Client: The target is a recombinase family protein from Escherichia coli: MSQKYLIRIAELESQLRQKDQQLSLVEETEAFLRSALARAEEKIEEDEREIEHLRAQIEKLRRMLFGTLVVPKLDRLARSVPDARGIADILQTRGAKLALGDSIYDPTDPMGKMFFNILATFAEFEGDLIRLRTKEGMAVARSKGKLKGKQPKLSEKQQKELCRMRDTGQYSISDLAELFTVSRATVYRTLSRGQK

The starting minibinder is: SDEEYRDFMEILADFFDGLYDIHARYGDDPEREVELMRERHDEFKDMLRLALGPERVNDEFVEALDGDFEQLLRDIDAMR

Predicted structure:
Amino acid sequence: MSQKYLIRIAELESQLRQKDQQLSLVEETEAFLRSALARAEEKIEEDEREIEHLRAQIEKLRRMLFGTLVVPKLDRLARSVPDARGIADILQTRGAKLALGDSIYDPTDPMGKMFFNILATFAEFEGDLIRLRTKEGMAVARSKGKLKGKQPKLSEKQQKELCRMRDTGQYSISDLAELFTVSRATVYRTLSRGQK
Amino acid sequence: SDEEYRDFMEILADFFDGLYDIHARYGDDPEREVELMRERHDEFKDMLRLALGPERVNDEFVEALDGDFEQLLRDIDAMR
């Protein structure tokens, strides 16, 4: 009778030791995996910081290599919208800036981005039937018209006269720009306002 | 044609010169800035219609221009 209980106690003690060993192994495995996960998370965070730093260095080097490329007049350098789009694409790819009119267009800012998008939009809708230009004697644009201070604006009386003269059909846009000493854009603006 | 190209580029430059001026003067007043930029954009579209004609400045082209302009407004707002 007493030997029966001693055998059972020994069996239970053996089972307890096995469970304790299993528990100890699980705890050791869990601790190892938690430590490995913590190191992996730290590595990921480190890599994210390094990627951010490298991107900043690349942007800085791009600015040093390409800088601000100021083209005197895009409209004089290019003779068609697809040609101007090609030049703008090169500048955008290199992170350079483009001068047109009184403004400098940076493809990384909202205004510059919209400018390049409008060129793309117009080229897409126009198709590509344009006059081919000869390249043997291609001249680099070297002259720049200089505007100093504000341009004179047309009075209401002058605006009405400009619209009246256009309505006769006897005056071209170029004629009106010359006669009133304003840009072609100002002529078109005056005409657009006169329709309303 | 060469005249249409010149007119498009001049109208485009004039439009952006106007937007830059509006932003410089009214950048601290977002509602006024957007109002003036919308007026300038509407005028820009009208000027293009006069220079290029309604067949070239059609509804699809205008919709694309409107999309580009609304993206500009979103981008400016995001910079605030």
């Amino acid at each position: 009778m007493s030997q029966k209980y001693l055998i059972r106690i020994a069996e239970l003690e053996s089972q307890l030791r096995q469970k304790d060993q299993q528990l100890s192994l699980v705890e050791e495995t869990e601790a190892f995996l938690r430590s490995a996960l913590a190191r992996a998370e730290e590595k990921i965070e480190e890599d994210e910081r390094e990627i951010e730093h490298l991107r900043a260095q690349i942007e800085k080097l791009r600015r040093m290599l390409f800088g601000t490329l100021v083209v005197p007049k895009l409209d004089r350098l290019a003779r068609s919208v697809p040609d101007a789009r090609g030049i703008a694409d090169i500048l955008q790819t290199r992170g350079a800036k483009l001068a047109l009119g009184d403004s400098i267009y940076d493809p990384t800012d909202p205004m510059g981005k919209m400018f390049f998008n409008i060129l793309a939009t117009f080229a897409e809708f126009e198709g590509d039937l344009i006059r081919l230009r000869t390249k043997e004697g291609m001249a680099v644009a070297r002259s720049k018209g200089k505007l100093k201070g504000k341009q004179p604006k047309l009075s209401e009386k002058q605006q009405k006269e400009l619209c009246r003269m256009r309505d006769t059909g006897q005056y071209s846009i170029s004629d009106l720009a010359e006669l009133f000493t304003v840009s072609r854009a100002t002529v078109y603006r005056t005409l657009s306002r006169g329709q309303k | 044609s060469d005249e249409e190209y010149r007119d498009f580029m001049e109208i485009l430059a004039d439009f952006f010169d106007g937007l830059y001026d509006i932003h410089a003067r009214y950048g601290d007043d977002p509602e006024r800035e957007v109002e003036l930029m919308r007026e300038r954009h509407d005028e820009f579209k009208d000027m293009l219609r006069l220079a290029l004609g309604p067949e070239r400045v059609n509804d699809e082209f205008v919709e694309a221009l409107d999309g580009d302009f609304e993206q500009l407004l979103r981008d400016i707002d995001a910079m605030r």

Consultant: None of these binders has been made or tested, so every structure and binding effect is a prediction.

Client: What does R6Q+D17Q do in the first round?

Consultant: Predicted affinity is about the same, so the starting design remains the baseline. These helix 1 swaps remove like-charge pairings with the target's R184 and D102, but D17's hydrogen bond to target S103 also goes. Relief and loss may cancel.

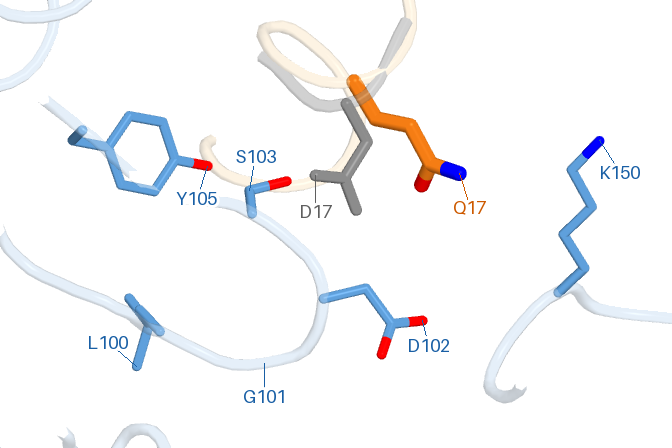
D17Q near target D102 and S103, with the old side chain gray, the new one orange and target residues blue. In every panel, a dashed line is a polar contact in that particular model; the text counts only contacts that most of the models share.

Client: How about L12M+L65I?

Consultant: The model sees no real change in binding, and the baseline stays. In helix 1, M12 keeps the target's F115 and I118 but loses L119. In helix 3, I65 still meets I118. This greasy patch seems to tolerate similar hydrophobic side chains.

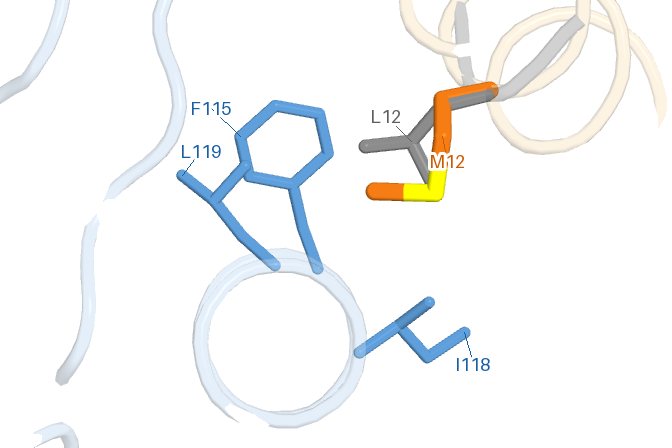
L12M beside target F115, I118 and L119.

Client: And I11V+E43Q?

Consultant: Expected affinity holds level, so neither is kept. The shorter V11 only grazes the target's Y188, and neutral Q43 in helix 2 gives up salt bridges to target R189 and R193. Those contacts appear dispensable.

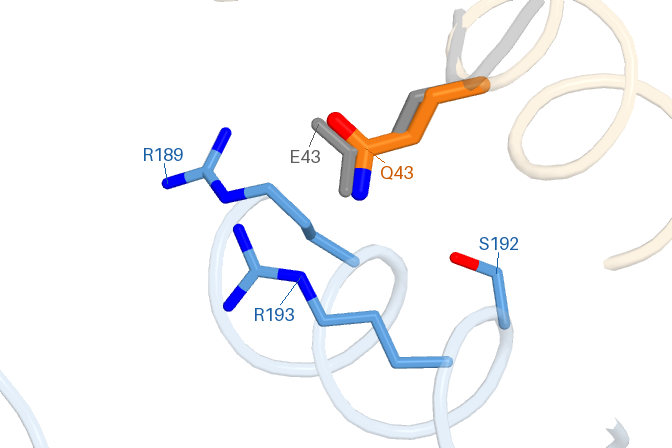
E43Q near target R189 and R193.

Client: What happens with D17S+E43D?

Consultant: It is about as likely to bind, by the model, and the baseline stands. S17 loses both the hydrogen bond to target S103 and the repulsion from D102. D43 keeps its charge, pairing with target R193 but no longer R189.

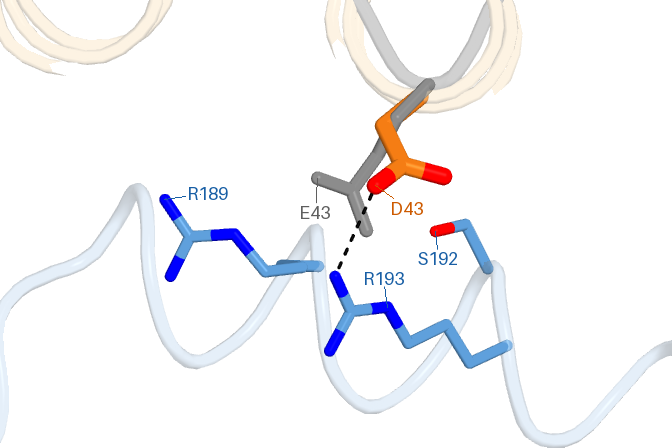
E43D near target R189 and R193.

Client: What about D14W+M47L?

Consultant: Predicted affinity hardly moves, so both are dropped. Binder D14 pairs with the target's R189, and M47 rests against A185, Y188 and R189; neither replacement makes steady contact. Salt bridges to target R184 vanish too, suggesting this region contributes little.

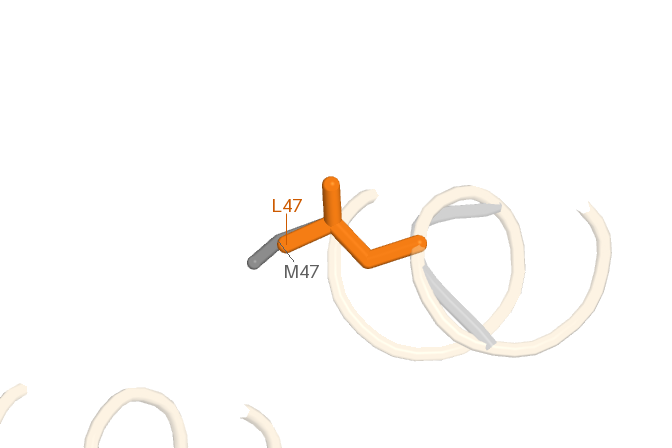
M47L, with the old binder overlaid on the new pose and no target residue close enough to draw.

Client: How does E4Y+F15M+E43H fare?

Consultant: It is expected to enhance affinity and becomes the baseline. The swapped residues' contacts don't explain why: position 4 has no steady partner before or after, M15 only brushes the target's M114 where F15 packs, and H43 loses its salt bridges. The binder shifts, however, and its Y5 gains a hydrogen bond to the backbone of target L74. No single swap can take the credit.

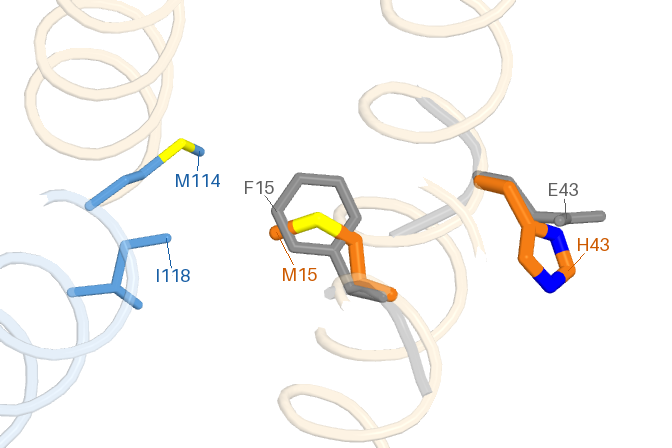
F15M+E43H, with target M114 and I118.

Client: What comes of Y20N+D68L?

Consultant: Predicted affinity is essentially unchanged, and the baseline holds. N20 gives up the tyrosine's hydrogen bond to the target's I104 backbone and its packing on Y105. In helix 3, L68 trades polar bonds with target T121 and R184 for packing on N117 and I118, perhaps compensating.

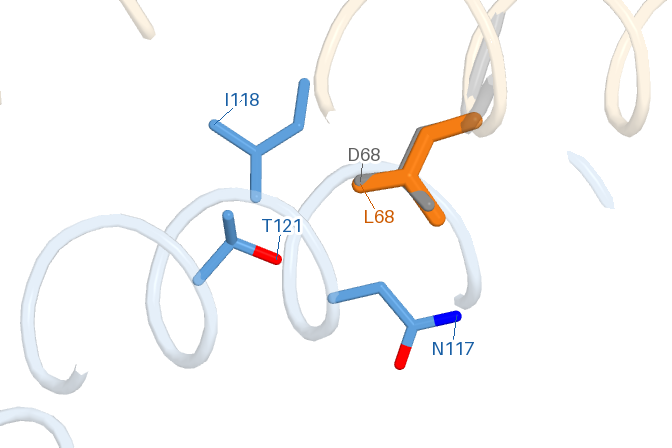
D68L beside target N117, I118 and T121.

Client: And F16Y+F69V?

Consultant: Predicted affinity is higher, and both swaps carry forward. In helix 1, Y16 keeps a ring against the target's Y105, M111 and F115, while its hydroxyl can reach the I104 backbone, taking over the hydrogen bond from binder Y20 as the pose shifts. V69 withdraws from target M114. Combining packing with a backbone bond plausibly helps, though the swaps aren't separated.

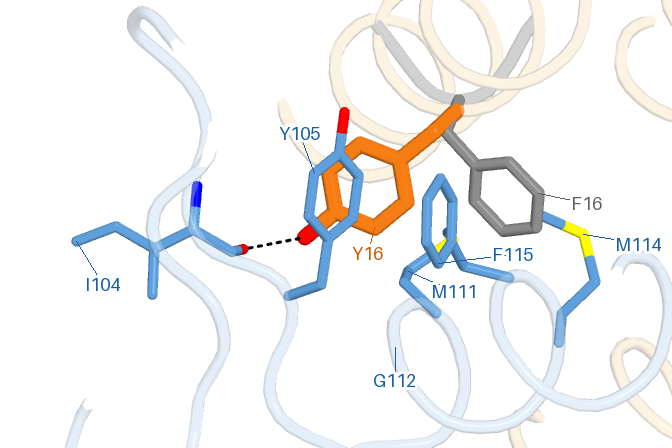
F16Y among target I104, Y105, M111 and F115.

Client: What does Y16D+E60D+D75F do?

Consultant: This design is far less likely to bind, by the model, and is discarded. D16 retains only target Y105, losing the backbone bond and the packing on M111 and F115. D60 still touches target F125, while F75 forfeits a salt bridge to K113. A charge replacing a ring in a hydrophobic patch is my main suspect.

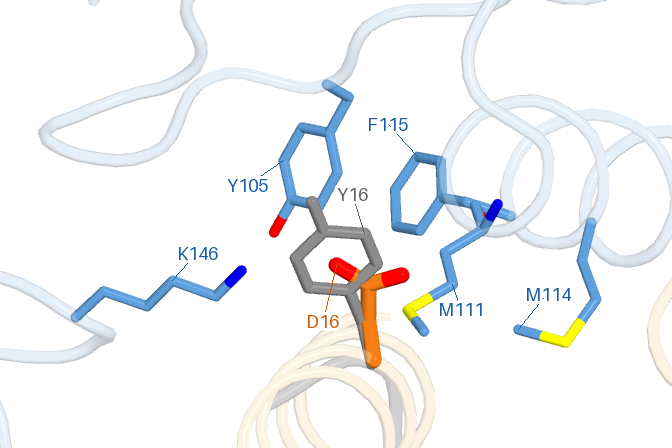
Y16D near target Y105, M111 and F115.

Client: How about Y5F+L65M?

Consultant: The pair is expected to reduce affinity, so the baseline stays. Binder Y5 hydrogen-bonds to the backbone of target L74 and A78 and nestles along the adjoining loop. F5, lacking the hydroxyl, loses both bonds and settles against V81, A84 and F122. M65 keeps target I118, so position 5 looks the likelier cause.

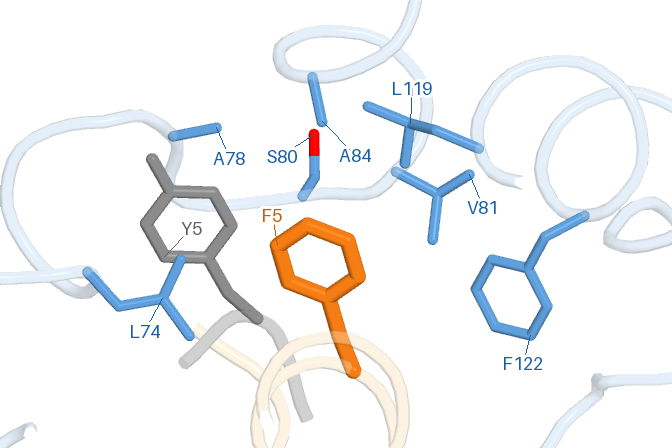
Y5F near target L74, A78, V81 and F122.

Client: And R6K+L52P+E60D?

Consultant: Predicted affinity is lower, and none is kept. In the baseline, binder R6 forms a salt bridge with the target's D75; K6 lies against L74 instead. P52 loses the leucine's contact with target F122 and may distort the end of helix 2. D60 keeps target F125, but binder Y5 loses its L74 bond.

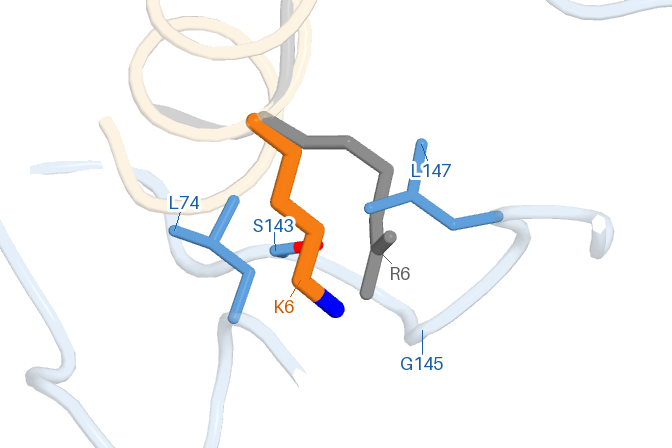
R6K near target L74 and S143.

Client: What happens with R6E+R56E?

Consultant: Expected affinity is much the same, leaving the baseline in place. E6 loses the salt bridge to target D75, which suggests that bridge alone doesn't explain the previous round. In the binder's loop, E56 still touches target L129 and removes a like-charge pairing with R133, possibly offsetting the loss.

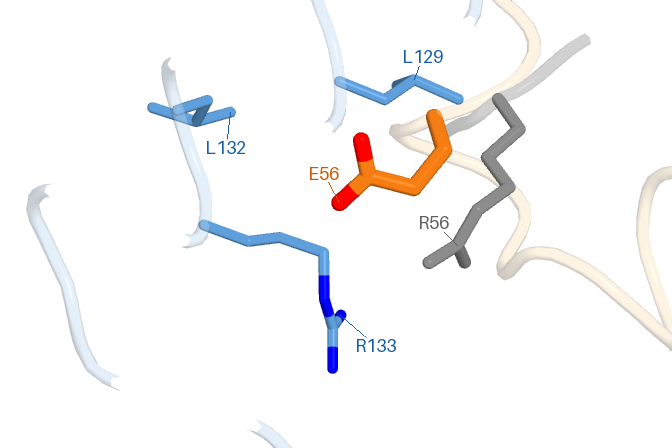
R56E near target L129 and R133.

Client: What about M9E+Y16F?

Consultant: Predicted affinity is far lower, so both are rejected. F16 packs well but cannot hydrogen-bond to the target's I104. E9 brings a charge beside hydrophobic target L74 and bonds to its backbone, while binder Y5 loses its bonds to L74 and A78. Losing both tyrosine anchors could explain the drop, and regained salt bridges to target R184 don't rescue it.

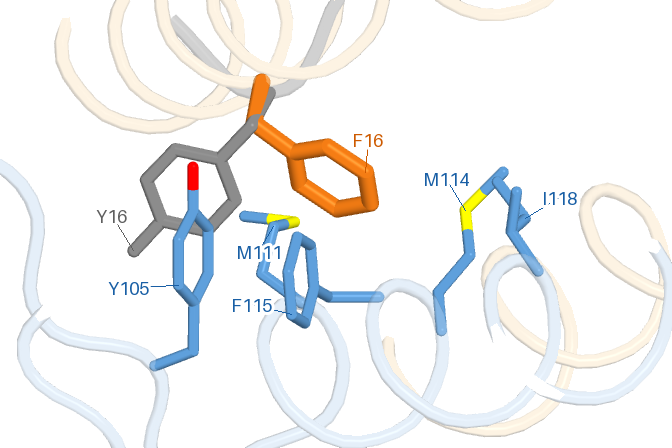
Y16F among target Y105, M111, F115 and I118.

Client: How does L12F+L50F fare?

Consultant: By the model, it is less likely to bind, and the baseline remains. F12 keeps the target's F115 and I118 but loses L119, while F50 moves from target Q158 and F180 to the stretch around R184. The bulkier rings may push the binder out of position, since its Y5 also loses the L74 bond.

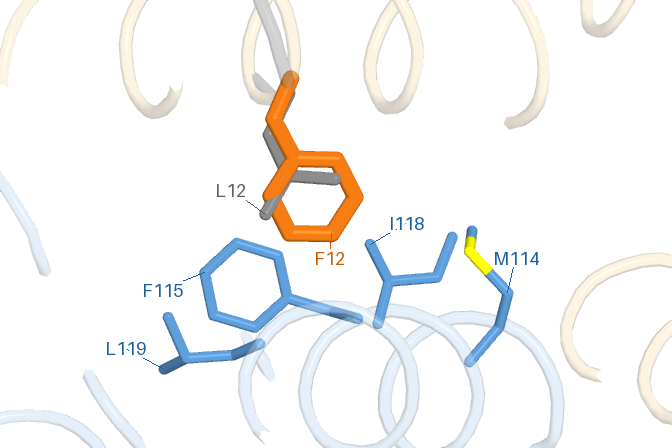
L12F beside target F115, I118 and L119.

Client: And A13M+Y20N?

Consultant: These swaps are expected to enhance affinity and join the baseline. In helix 1, A13 scarcely reaches the target, whereas the longer, hydrophobic M13 packs against L100 on a target strand. N20 sits closer against target M111, and binder Y16 adds contact with S103. M13 plausibly fills unused space, though Y20N may contribute now that Y16 holds the backbone bond.

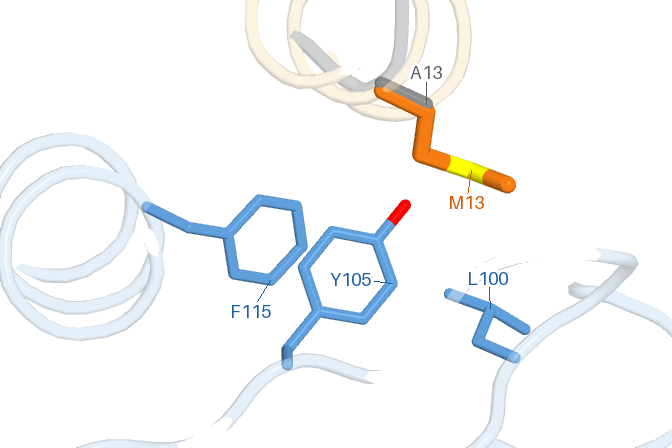
A13M near target L100, Y105 and F115.

Client: What does E3K+D75N do?

Consultant: Predicted affinity stays level, so neither carries forward. Binder position 3 has no steady partner with either charge. N75 still rests on the target's P110 but loses the K113 salt bridge, apparently at little cost.

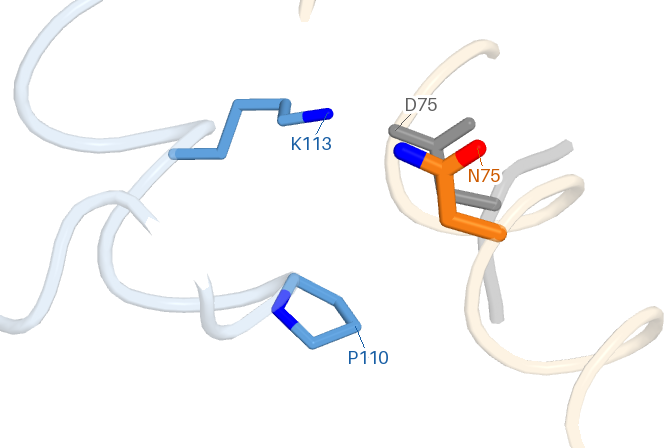
D75N beside target P110 and K113.

Client: How about M37W+Q71T?

Consultant: The model finds binding about equally likely, and the baseline is unchanged. W37 in helix 2 packs more fully on the target's M111, but binder H23 loses that same contact, perhaps an even trade. Binder position 71 only skims target K113 either way.

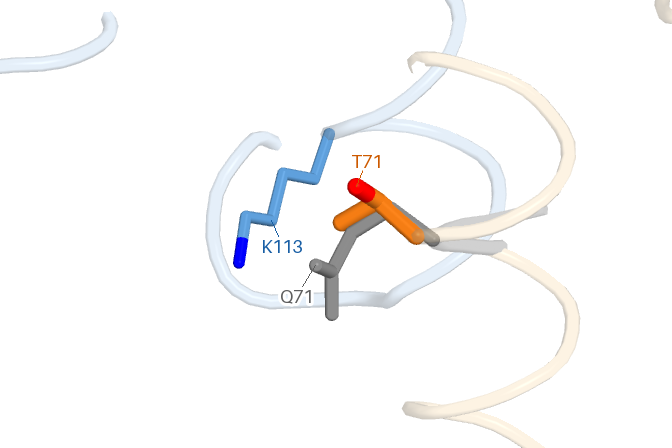
Q71T near target K113.

Client: And Y5W+F61V+D68M?

Consultant: Expected affinity is lower, so the set is dropped. W5 stays along the target loop but loses both backbone bonds, along with V81 and A84. The smaller V61 loses target T121, and M68 replaces a hydrogen bond to T121 with packing. Any of these could contribute, though the lost tyrosine bonds echo Y5F.

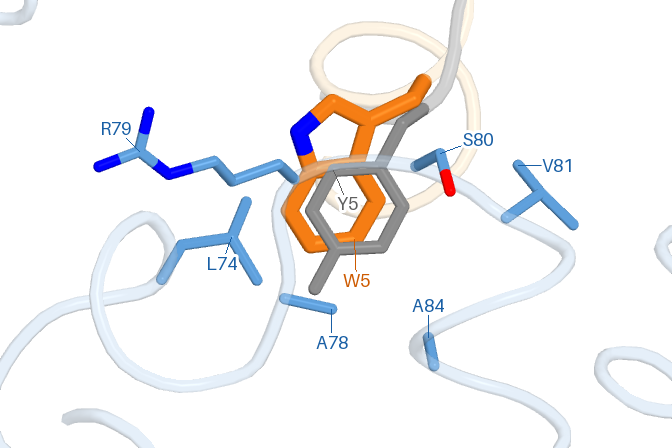
Y5W near target L74, A78, V81 and A84.

Client: Which design is best overall?

Consultant: The one carrying E4Y+A13M+F15M+F16Y+Y20N+E43H+F69V. Its predicted affinity is far higher than the starting design's, and its interface is confidently modelled: SDEYYRDFMEILMDMYDGLNDIHARYGDDPEREVELMRERHDHFKDMLRLALGPERVNDEFVEALDGDVEQLLRDIDAMR

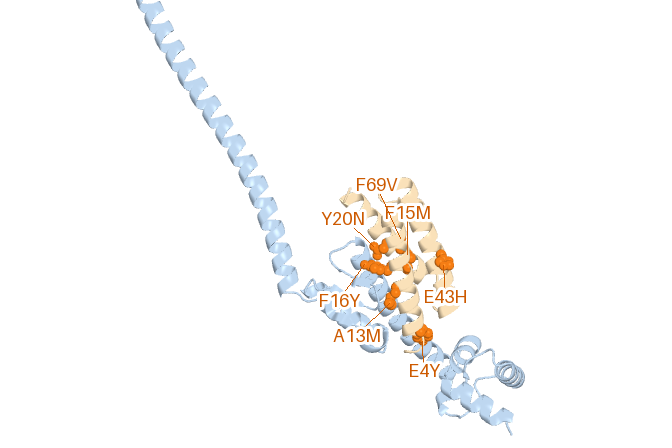
The final complex, with the target pale blue, the binder pale orange and side chains that differ from the start as orange spheres.

Client: So what does this target want from a binder?

Consultant: The predictions favor tyrosines at binder positions 5 and 16, each combining ring packing with hydrogen bonding to the target's backbone: Y5 at L74 and A78, Y16 at I104. Every design replacing either has lower predicted affinity, though always alongside other swaps.

Around them, the model favors hydrophobic side chains. Binder F8 and L12 cover the target helix bearing F115, I118 and L119, while M9 meets target L74 and M13 reaches L100. Binder L52 and F61 meet target F122, and L72 covers P110, M111 and M114.

Peripheral salt bridges, such as those to target R184, R189 and K113, seem to matter little. The predictions argue against losing either tyrosine hydroxyl and, more tentatively, against acidic residues at binder positions 9 and 16, added bulk at 12 and 50, and proline at 52.